Q: The target is a sensor histidine kinase from an unclassified Clostridium, possibly just one domain of it.

Target sequence: MAEDGDNEKVVEMTSDLSGFFRTVLSGGRDFITIAEEETHIRSYLKIQKIRYEDILEYNMNIESAIKDRMVLKMILQPVVENALYHGIKNKRGGGTITIRGYEDKSGIVFEVEDNGKGMDEETLKKLRDKIRGGTEINEKGGFGLSNVVQRIHMYYGDSSDIIIESEQNVGTCVKIYLGHMIQEES

Starting minibinder: MRREEYRKRLREALEEFIDRFDEKLREFMKKLWSSDREDKEEEEREFKEKMEELLEDFEEKVEKLRRENQ

A model of the two together, with the target as the first chain:
């Protein structure tokens, strides 16, 4: 019984890893469908749930109307990692990561919300300033929200934005506003 | 070995694998988002190969633990 449960975890990890690779291996493309990005993030979270079974819950709510639209590959990955490692893992008892995708008048919107540790006002202000100030590269740990902002601006330009709301001991919500993609010139 | 010890070692192996998975993923993301366009398919293939090796090592470790528990 217990041995069978442990074997099931090994099989589950292998299956989830295979699902993860299907979206990561895109033949070198920068853009994939939102459906593919959803599959990638769900597979990532399933893998992490194996380790964090008792403290991690997650929900993904991506509107079907936008799933065929294209998005920068792995755009959600660093945001979800932050929610997990800085929000949920750092809070006693764990919590929930909720991911939403929809379209409004500003275009496609993603929200990654956690009810984890959150940030005090000083920490949040520093993060916002860093993101808006065009943070210099090469931060230790390397791949935070500033890298996401730089990448989004490169491909989506001025019609894009990232908004961060957070309150200590309540949680953090990151909203990614995508406008239209800056298409290549001829 | 005792059931408690087996479960502890299996949990340690899972945590180690996922730590290494996270590490390789971060390395891949840095390369993916900073590399020139023509090398991205090769970066994807290298990442897959590294992860397959990591998975194989993990599966061998789990199999050894199962045999020691029998």
């Amino acid at each position: 019984m217990a041995e069978d449960g442990d074997n099931e975890k090994v099989v589950e990890m292998t299956s989830d890893l295979s699902g993860f690779f299907r979206t990561v291996l895109s033949g070198g493309r920068d853009f994939i469908t939102i459906a593919e990005e959803e599959t990638h993030i769900r597979s990532y979270l399933k893998i992490q749930k194996i380790r964090y079974e008792d403290i991690l819950e997650y929900n993904m709510n991506i509107e079907s109307a936008i799933k065929d639209r294209m998005v920068l590959k792995m755009i959600l990955q660093p945001v979800v990692e932050n929610a997990l490692y800085h929000g949920i893992k750092n809070k006693r008892g764990g919590g929930t990561i909720t991911i939403r995708g929809y379209e409004d008048k500003s275009g496609i919107v993603f929200e990654v919300e956690d009810n984890g540790k959150g940030m005090d006002e000083e920490t949040l202000k520093k993060l916002r300033d860093k993101i808006r100030g065009g943070t210099e590269i090469n931060e230790k740990g390397g791949f935070g929200l500033s890298n996401v902002v730089q990448r989004i601006h490169m491909y989506y330009g001025d019609s894009s934005d990232i908004i961060i709301e957070s309150e200590q001991n309540v949680g953090t919500c990151v909203k990614i506003y995508l406008g239209h993609m800056i298409q290549e010139e001829s | 070995m005792r059931r408690e010890e087996y479960r502890k070692r299996l949990r340690e192996a899972l945590e180690e694998f996922i730590d290494r998975f996270d590490e390789k993923l971060r390395e891949f993301m840095k390369k993916l988002w900073s590399s020139d366009r023509e090398d991205k398919e090769e970066e994807e293939r290298e990442f897959k190969e590294k992860m397959e090796e990591l998975l194989e090592d993990f599966e061998e470790k789990v199999e050894k633990l199962r045999r020691e528990n029998q």

A: Every structure and binding effect here is predicted by computer, not measured.

Q: What do I18V and M29R do in the binder's first helix?

A: They leave predicted affinity about the same, so the starting design remains the incumbent. The smaller Val18 keeps target Arg51 but loses Ile47. Arg29 trades contact with target Gln77 and Phe143 for a salt bridge to Glu81, while binder Asp22 loses its bridge to Arg51. Gains and losses may cancel.

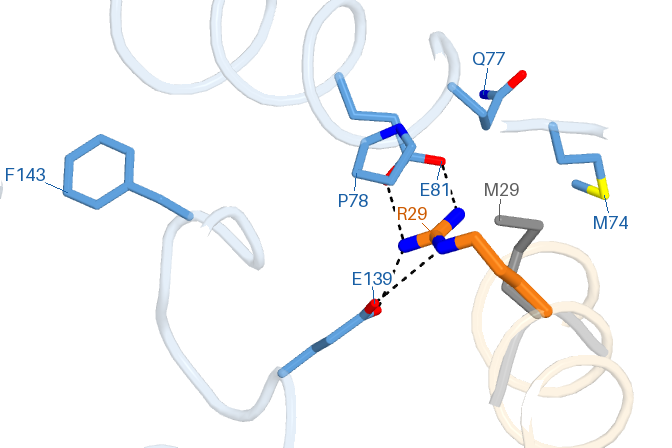
M29R near target Met74, Pro78 and Glu81, with the old side chain gray, the new one orange and target residues blue. Here and below, any dashes link polar atoms that lie close in one sampled model; only those that persist from model to model count as bonds in the text.

Q: What about R37K in the loop and K48Y in the second helix?

A: The calculation favors this variant, and both substitutions carry forward. Position 37 makes no stable target contact either way. Tyr48 lies against target Phe21 and Leu25, as lysine did, but a ring plausibly covers that hydrophobic patch better. That points to Tyr48, without isolating it.

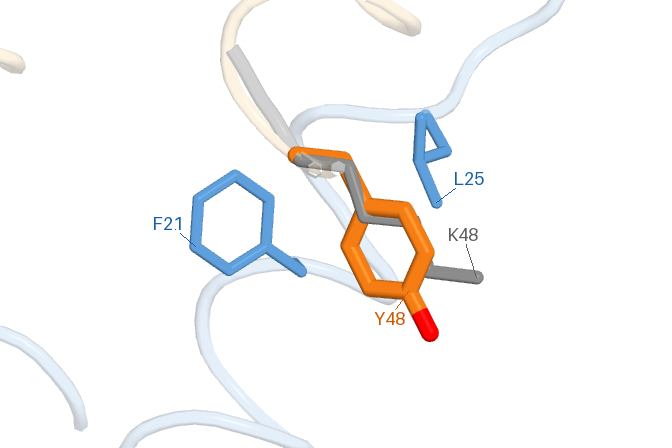
K48Y beside target Phe21 and Leu25.

Q: Next come F21I and F58I, one in each helix.

A: They are expected to reduce affinity sharply. Binder Phe21 nestles among target Leu17, Phe20, Tyr44 and Ile47, whereas isoleucine only grazes Leu17 and Phe20. Ile58 likewise loses target Val10 and scarcely reaches Met13. The shorter, branched side chains seem unable to fill the space the rings occupy.

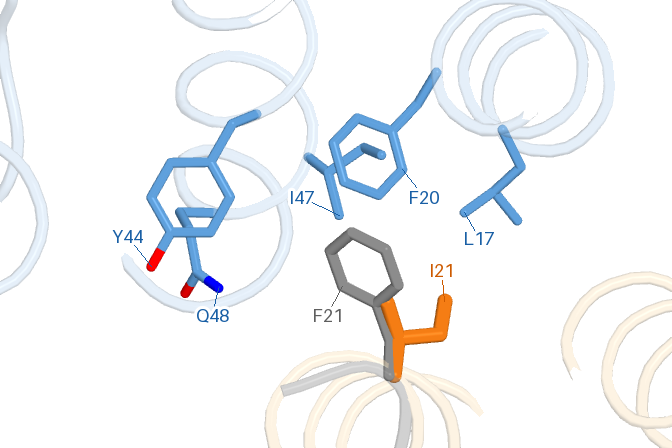
F21I among target Leu17, Phe20, Tyr44 and Ile47.

Q: How does W33K fare with E44A?

A: It is strongly disfavored by the calculation, which finds no reliable binding arrangement. In the incumbent, Trp33 ends the first helix against target Ile75, Pro78, Phe143, Asn147, Val148 and Arg151. Glu44, on the second helix, hydrogen-bonds to the target's Ser26–Gly28 loop and pairs with Lys73. Lysine lacks the broad ring and alanine the carboxylate, so either loss could be responsible.

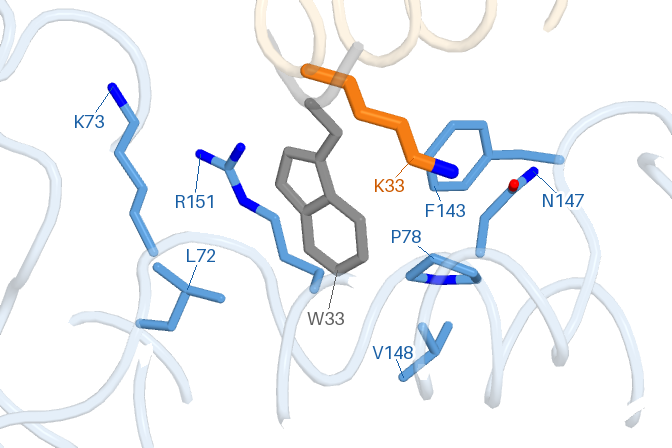
W33K, laid onto the earlier design's pose, near target Pro78, Phe143, Val148 and Arg151.

Q: And K40Y with Y48I, both in the second helix?

A: A large reduction in affinity is expected. Tyr40 rests on target Gly28 and Arg29, escaping the like charge of Arg151 but giving up lysine's salt bridge to Asp30. Ile48 still meets target Phe21 and Leu25, with a smaller side chain. The lost bridge or the lost ring may explain it.

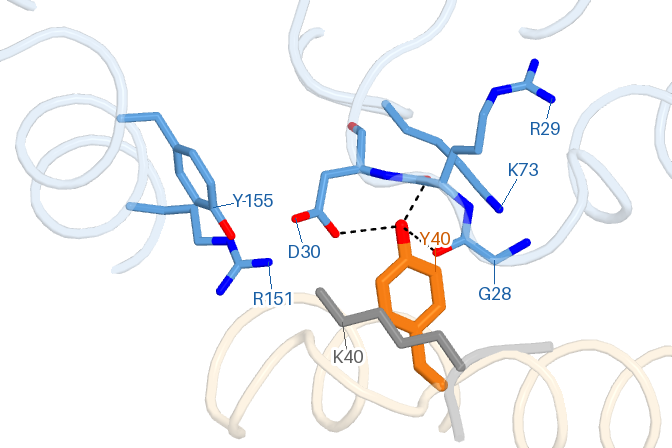
K40Y near target Gly28, Arg29, Asp30 and Arg151.

Q: What happens with L25I, F47V and Y48F?

A: The calculation strongly disfavors them. Ile25 keeps leucine's partners in the target: Phe20, Tyr44 and Gln77. Val47, however, no longer reaches target Phe20, Phe21 or Val24, and Phe48 retains only Leu25. Binder Glu44 also loses its hydrogen bonds to target Ser26. The second helix appears to lose its hydrophobic footing.

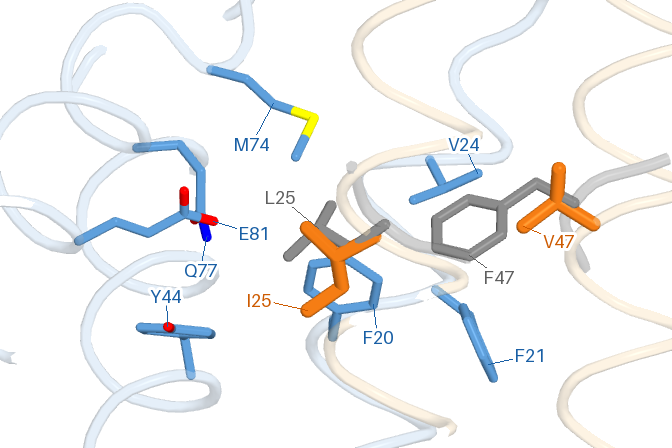
L25I and F47V near target Phe20, Phe21, Val24 and Tyr44.

Q: What of D19P, L32I and Y48E?

A: Affinity is expected to fall steeply. Pro19 touches target Arg51 but cannot form aspartate's salt bridge, and proline tends to distort a helix. Position 32 loses its backbone hydrogen bond to Arg151. Glu48 brings charge to a hydrophobic patch and loses target Phe21. Their separate effects are unknown.

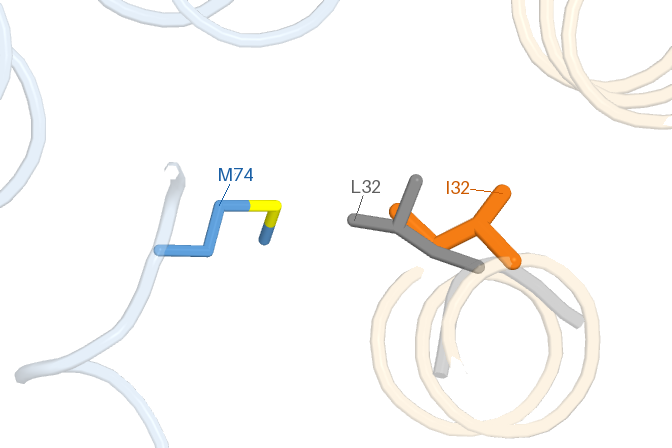
L32I beside target Met74.

Q: How about R11K, L32F and E59V?

A: The calculation has no real preference, so the incumbent stays. Phe32, late in the first helix, adds contact with target Lys73 and Met74 while keeping the backbone bond to Arg151. Lys11 and Val59 make no lasting contact, where Arg11 sat near target Lys9 and Glu59 brushed Thr14. Binder Glu44 loses some loop contacts, perhaps offsetting the gain.

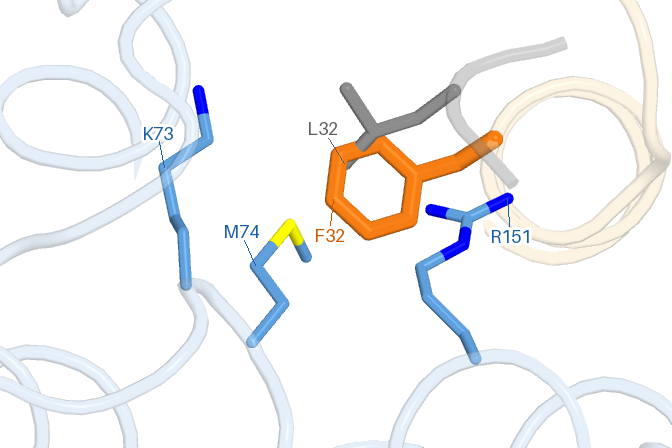
L32F near target Lys73, Met74 and Arg151.

Q: Now L10F and I18L in the first helix, with L55H in the second?

A: These are expected to enhance affinity, and the variant becomes the incumbent. Phe10 extends its reach from target Asp6 to Lys9 and Val10. Leu18 gives up target Ile47 and Ile50 but gains a backbone hydrogen bond with Arg51, which also forms a salt bridge with binder Glu15. His55 contacts target Thr14 and Leu17, which leucine only skimmed, and hydrogen-bonds to Thr14. The credit cannot be assigned to any one substitution.

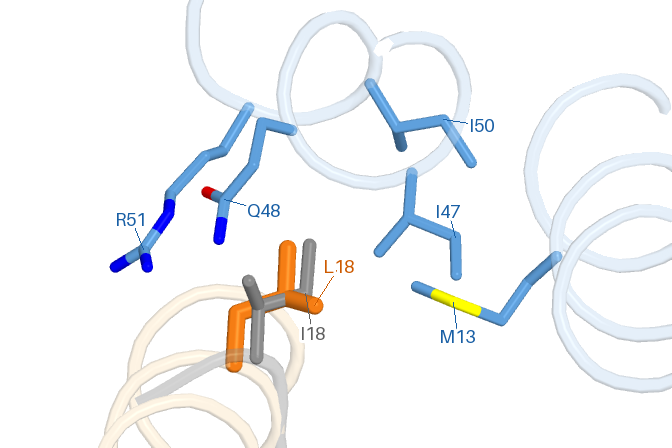
I18L among target Met13, Ile47, Ile50 and Arg51.

Q: What do E44D, Y48S and F58Y do to the second helix?

A: They are heavily disfavored by the calculation. Asp44 keeps target Lys73 and Gly28 but, being shorter, loses the hydrogen bonds to Ser26 and Gly27 and the contact with Val24 and Leu25. Little Ser48 loses target Phe21, and Tyr58 shifts from Val10 to Met13. Lost reach at 44 and 48 is a plausible cause.

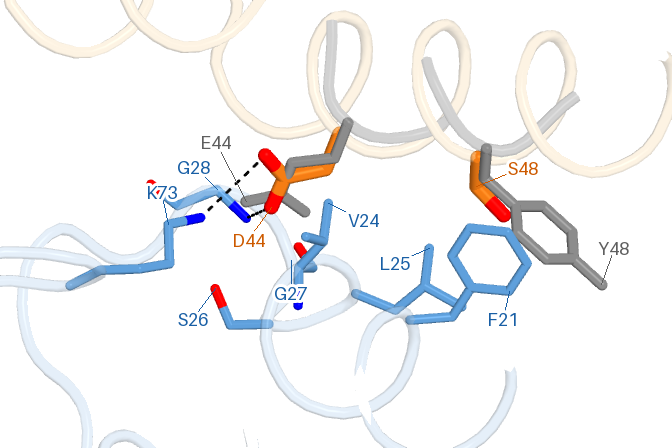
E44D and Y48S near target Phe21, Leu25, Ser26, Gly28 and Lys73.

Q: And R26Q with E41F?

A: Little change in affinity is expected, and neither is kept. Position 26, in the first helix, merely brushes the target, at Gly141 before and Gly142 after. Phe41, in the second, leans on target Gly27 just as glutamate did. Both look like tolerant edge positions.

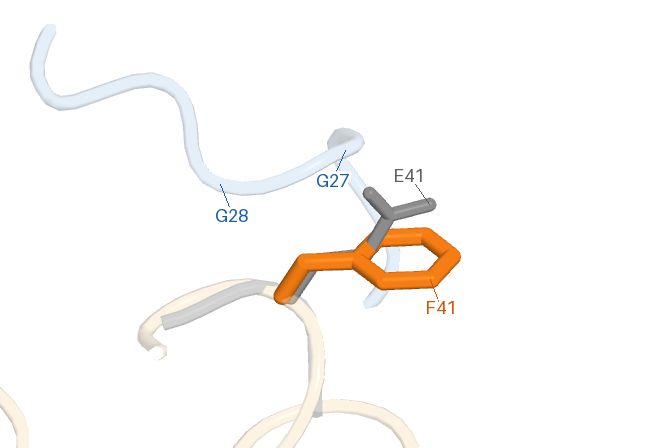
E41F beside target Gly27 and Gly28.

Q: What follows from F10D and L32V in the first helix?

A: The calculation rates them about level with the incumbent, which stays. Asp10 loses the ring's contacts with target Asp6, Lys9 and Val10 and sits near Asp6's like charge. Val32 loses target Met74. The contacts do not explain the even result, but Phe10 seems dispensable.

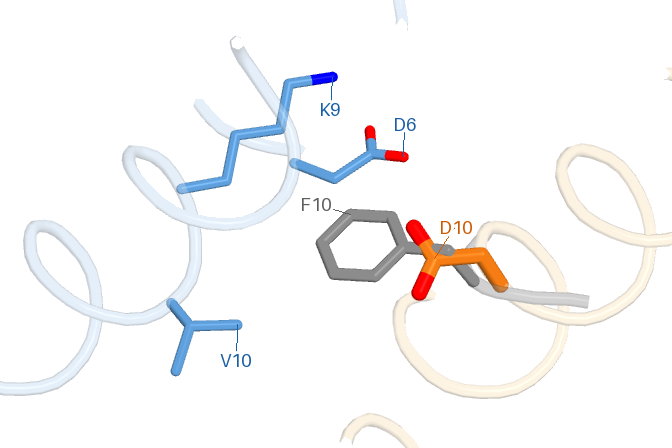
F10D near target Asp6, Lys9 and Val10.

Q: How do F17A and F21L fare, a helical turn apart?

A: They are expected to reduce affinity greatly. Ala17 no longer reaches target Met13 or Leu17. Leu21 keeps target Leu17 but loses Phe20, Tyr44 and Ile47. As with isoleucine earlier, a smaller aliphatic side chain at 21 appears to underfill the site, though neither variant changes that position alone.

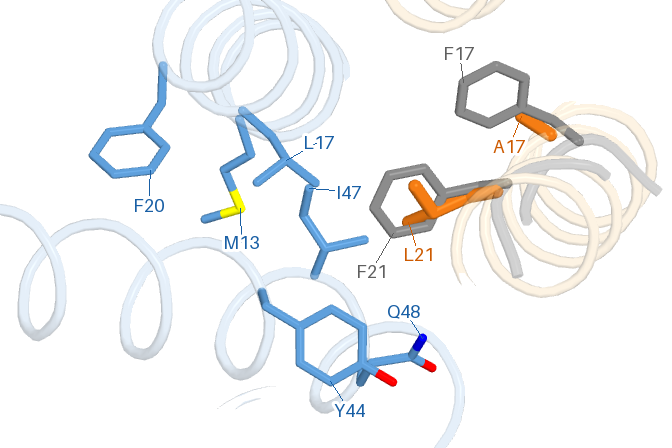
F21L and F17A near target Met13, Leu17, Phe20, Tyr44 and Ile47.

Q: What about D22T and L25R, midway along the first helix?

A: The calculation strongly disfavors the pair, and the binder shifts on the target. Thr22 loses aspartate's hydrogen bonds to target Gln48 and Tyr85 and its salt bridge to Arg51. Arg25 leaves target Phe20 and Tyr44 for Phe21, Gln77 and a bridge to Glu81. That new pairing apparently cannot repay the lost polar network and hydrophobic fit.

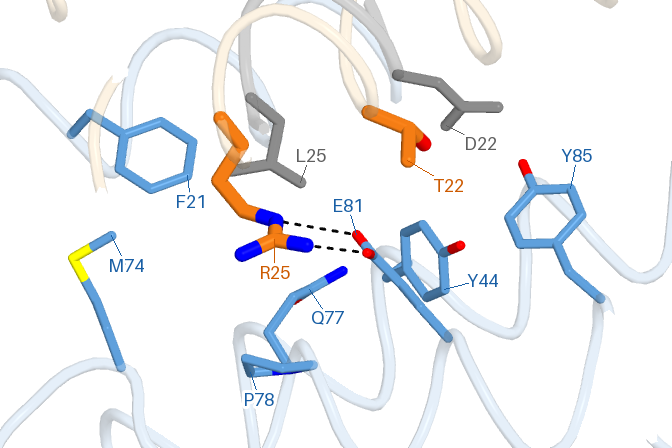
L25R and D22T near target Phe21, Tyr44, Gln77, Glu81 and Tyr85.

Q: And F17M with E41H?

A: Expected affinity drops sharply. Met17 still meets target Met13 and Leu17, and His41 still meets Gly27, so the direct contacts offer little explanation. Elsewhere, binder Leu14, Asp22 and Glu44 each lose some contact. Since position 41 accepted phenylalanine, the missing ring at 17 is the likelier cause.

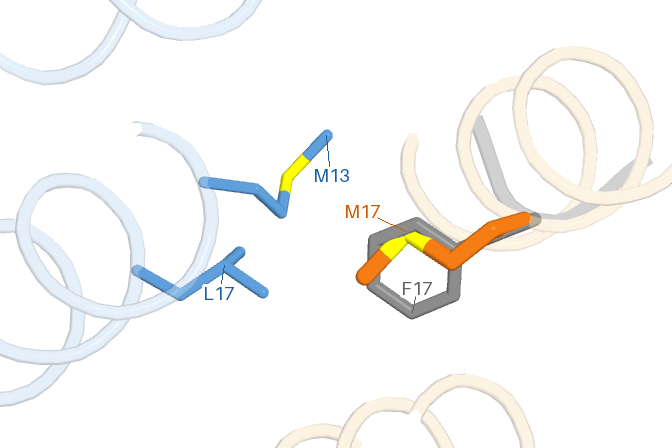
F17M beside target Met13 and Leu17.

Q: What do R3H, R11D and F17T do in the first helix?

A: They are disfavored by the calculation, though less severely. His3 touches target Ala2 as arginine did. Thr17 loses target Leu17 and hardly reaches Met13. Asp11 removes a like charge near target Lys9, which might soften the cost, but the contacts do not settle that.

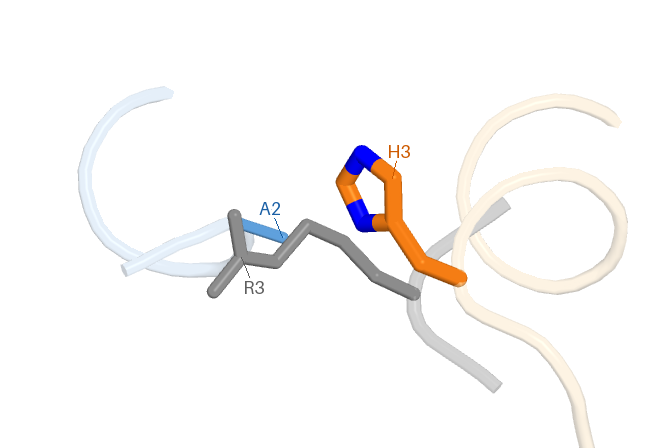
R3H beside target Ala2.

Q: How does the combination of R7E, L18F and E44D fare?

A: It is expected to reduce affinity substantially. Glu7 settles against target Ala2, which arginine only grazed. Phe18 adds target Ile47 and Ile50 but loses the backbone bond with Arg51. Asp44 again loses its hydrogen bonds to target Ser26 and Gly27. That repeated loss suggests the loop needs glutamate's length, although Phe18 may contribute too.

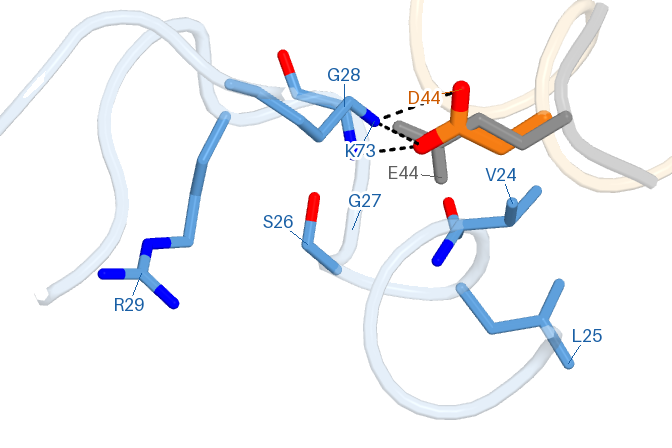
E44D near target Ser26, Gly27, Gly28 and Lys73.

Q: What of R2S, at the binder's N-terminus, and H55F?

A: Predicted affinity is essentially unchanged, so the incumbent stays. Position 2 has no persistent target contact either way. Phe55 covers target Met13, Thr14 and Leu17, while the hydrogen bonds from binder positions 55 and 59 to Thr14 disappear. Added hydrophobic contact may make up for them.

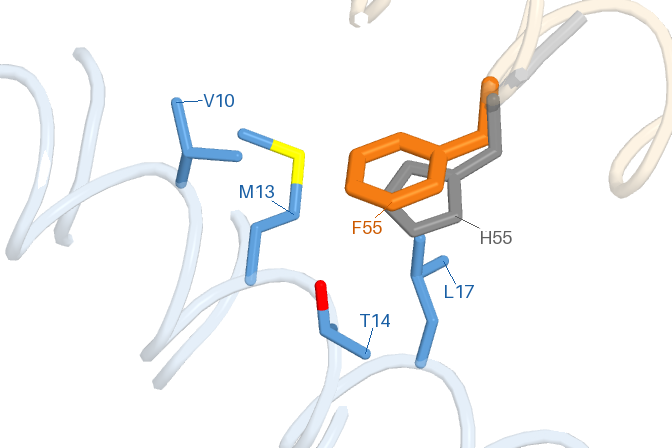
H55F near target Met13, Thr14 and Leu17.

Q: Which design is best overall?

A: The one carrying L10F, I18L, R37K, K48Y and L55H. The calculation favors it strongly over the start and predicts its interface with confidence.

Final sequence: MRREEYRKRFREALEEFLDRFDEKLREFMKKLWSSDKEDKEEEEREFYEKMEELHEDFEEKVEKLRRENQ

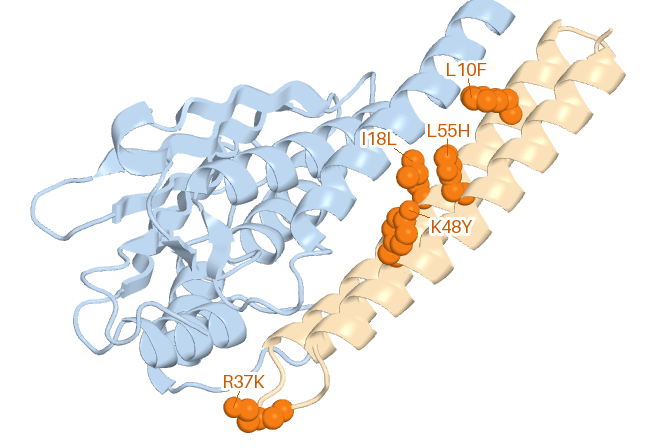
The final complex, with the target pale blue, the binder pale orange and side chains that differ from the start as orange spheres.

Q: What does this target want from a binder?

A: The predictions favor a hydrophobic core rich in rings, though every variant changes several positions, so individual roles are inferred. Binder Phe17, Phe21, Leu25, Phe47 and Tyr48 cover the surface formed by target Met13, Leu17, Phe20, Phe21, Val24, Leu25 and Tyr44. Binder Trp33 fills a separate site by target Phe143 and Val148, and Phe58 sits by Val10. At 55, histidine or phenylalanine suits target Thr14 and Leu17.

Around that core, they favor precisely placed polar groups: binder Glu44 for the target's Ser26–Gly28 loop and Lys73, Asp22 for Gln48, Tyr85 and Arg51, and probably Asp19 for Arg51 and Lys40 for Asp30. Binder positions 2, 10, 26, 32 and 41 appear more forgiving.

The calculation disfavors variants that shrink the core rings, put charge at 25, 33 or 48, shorten Glu44 or introduce proline into the first helix. A new salt bridge or extra contact does not by itself improve predicted affinity.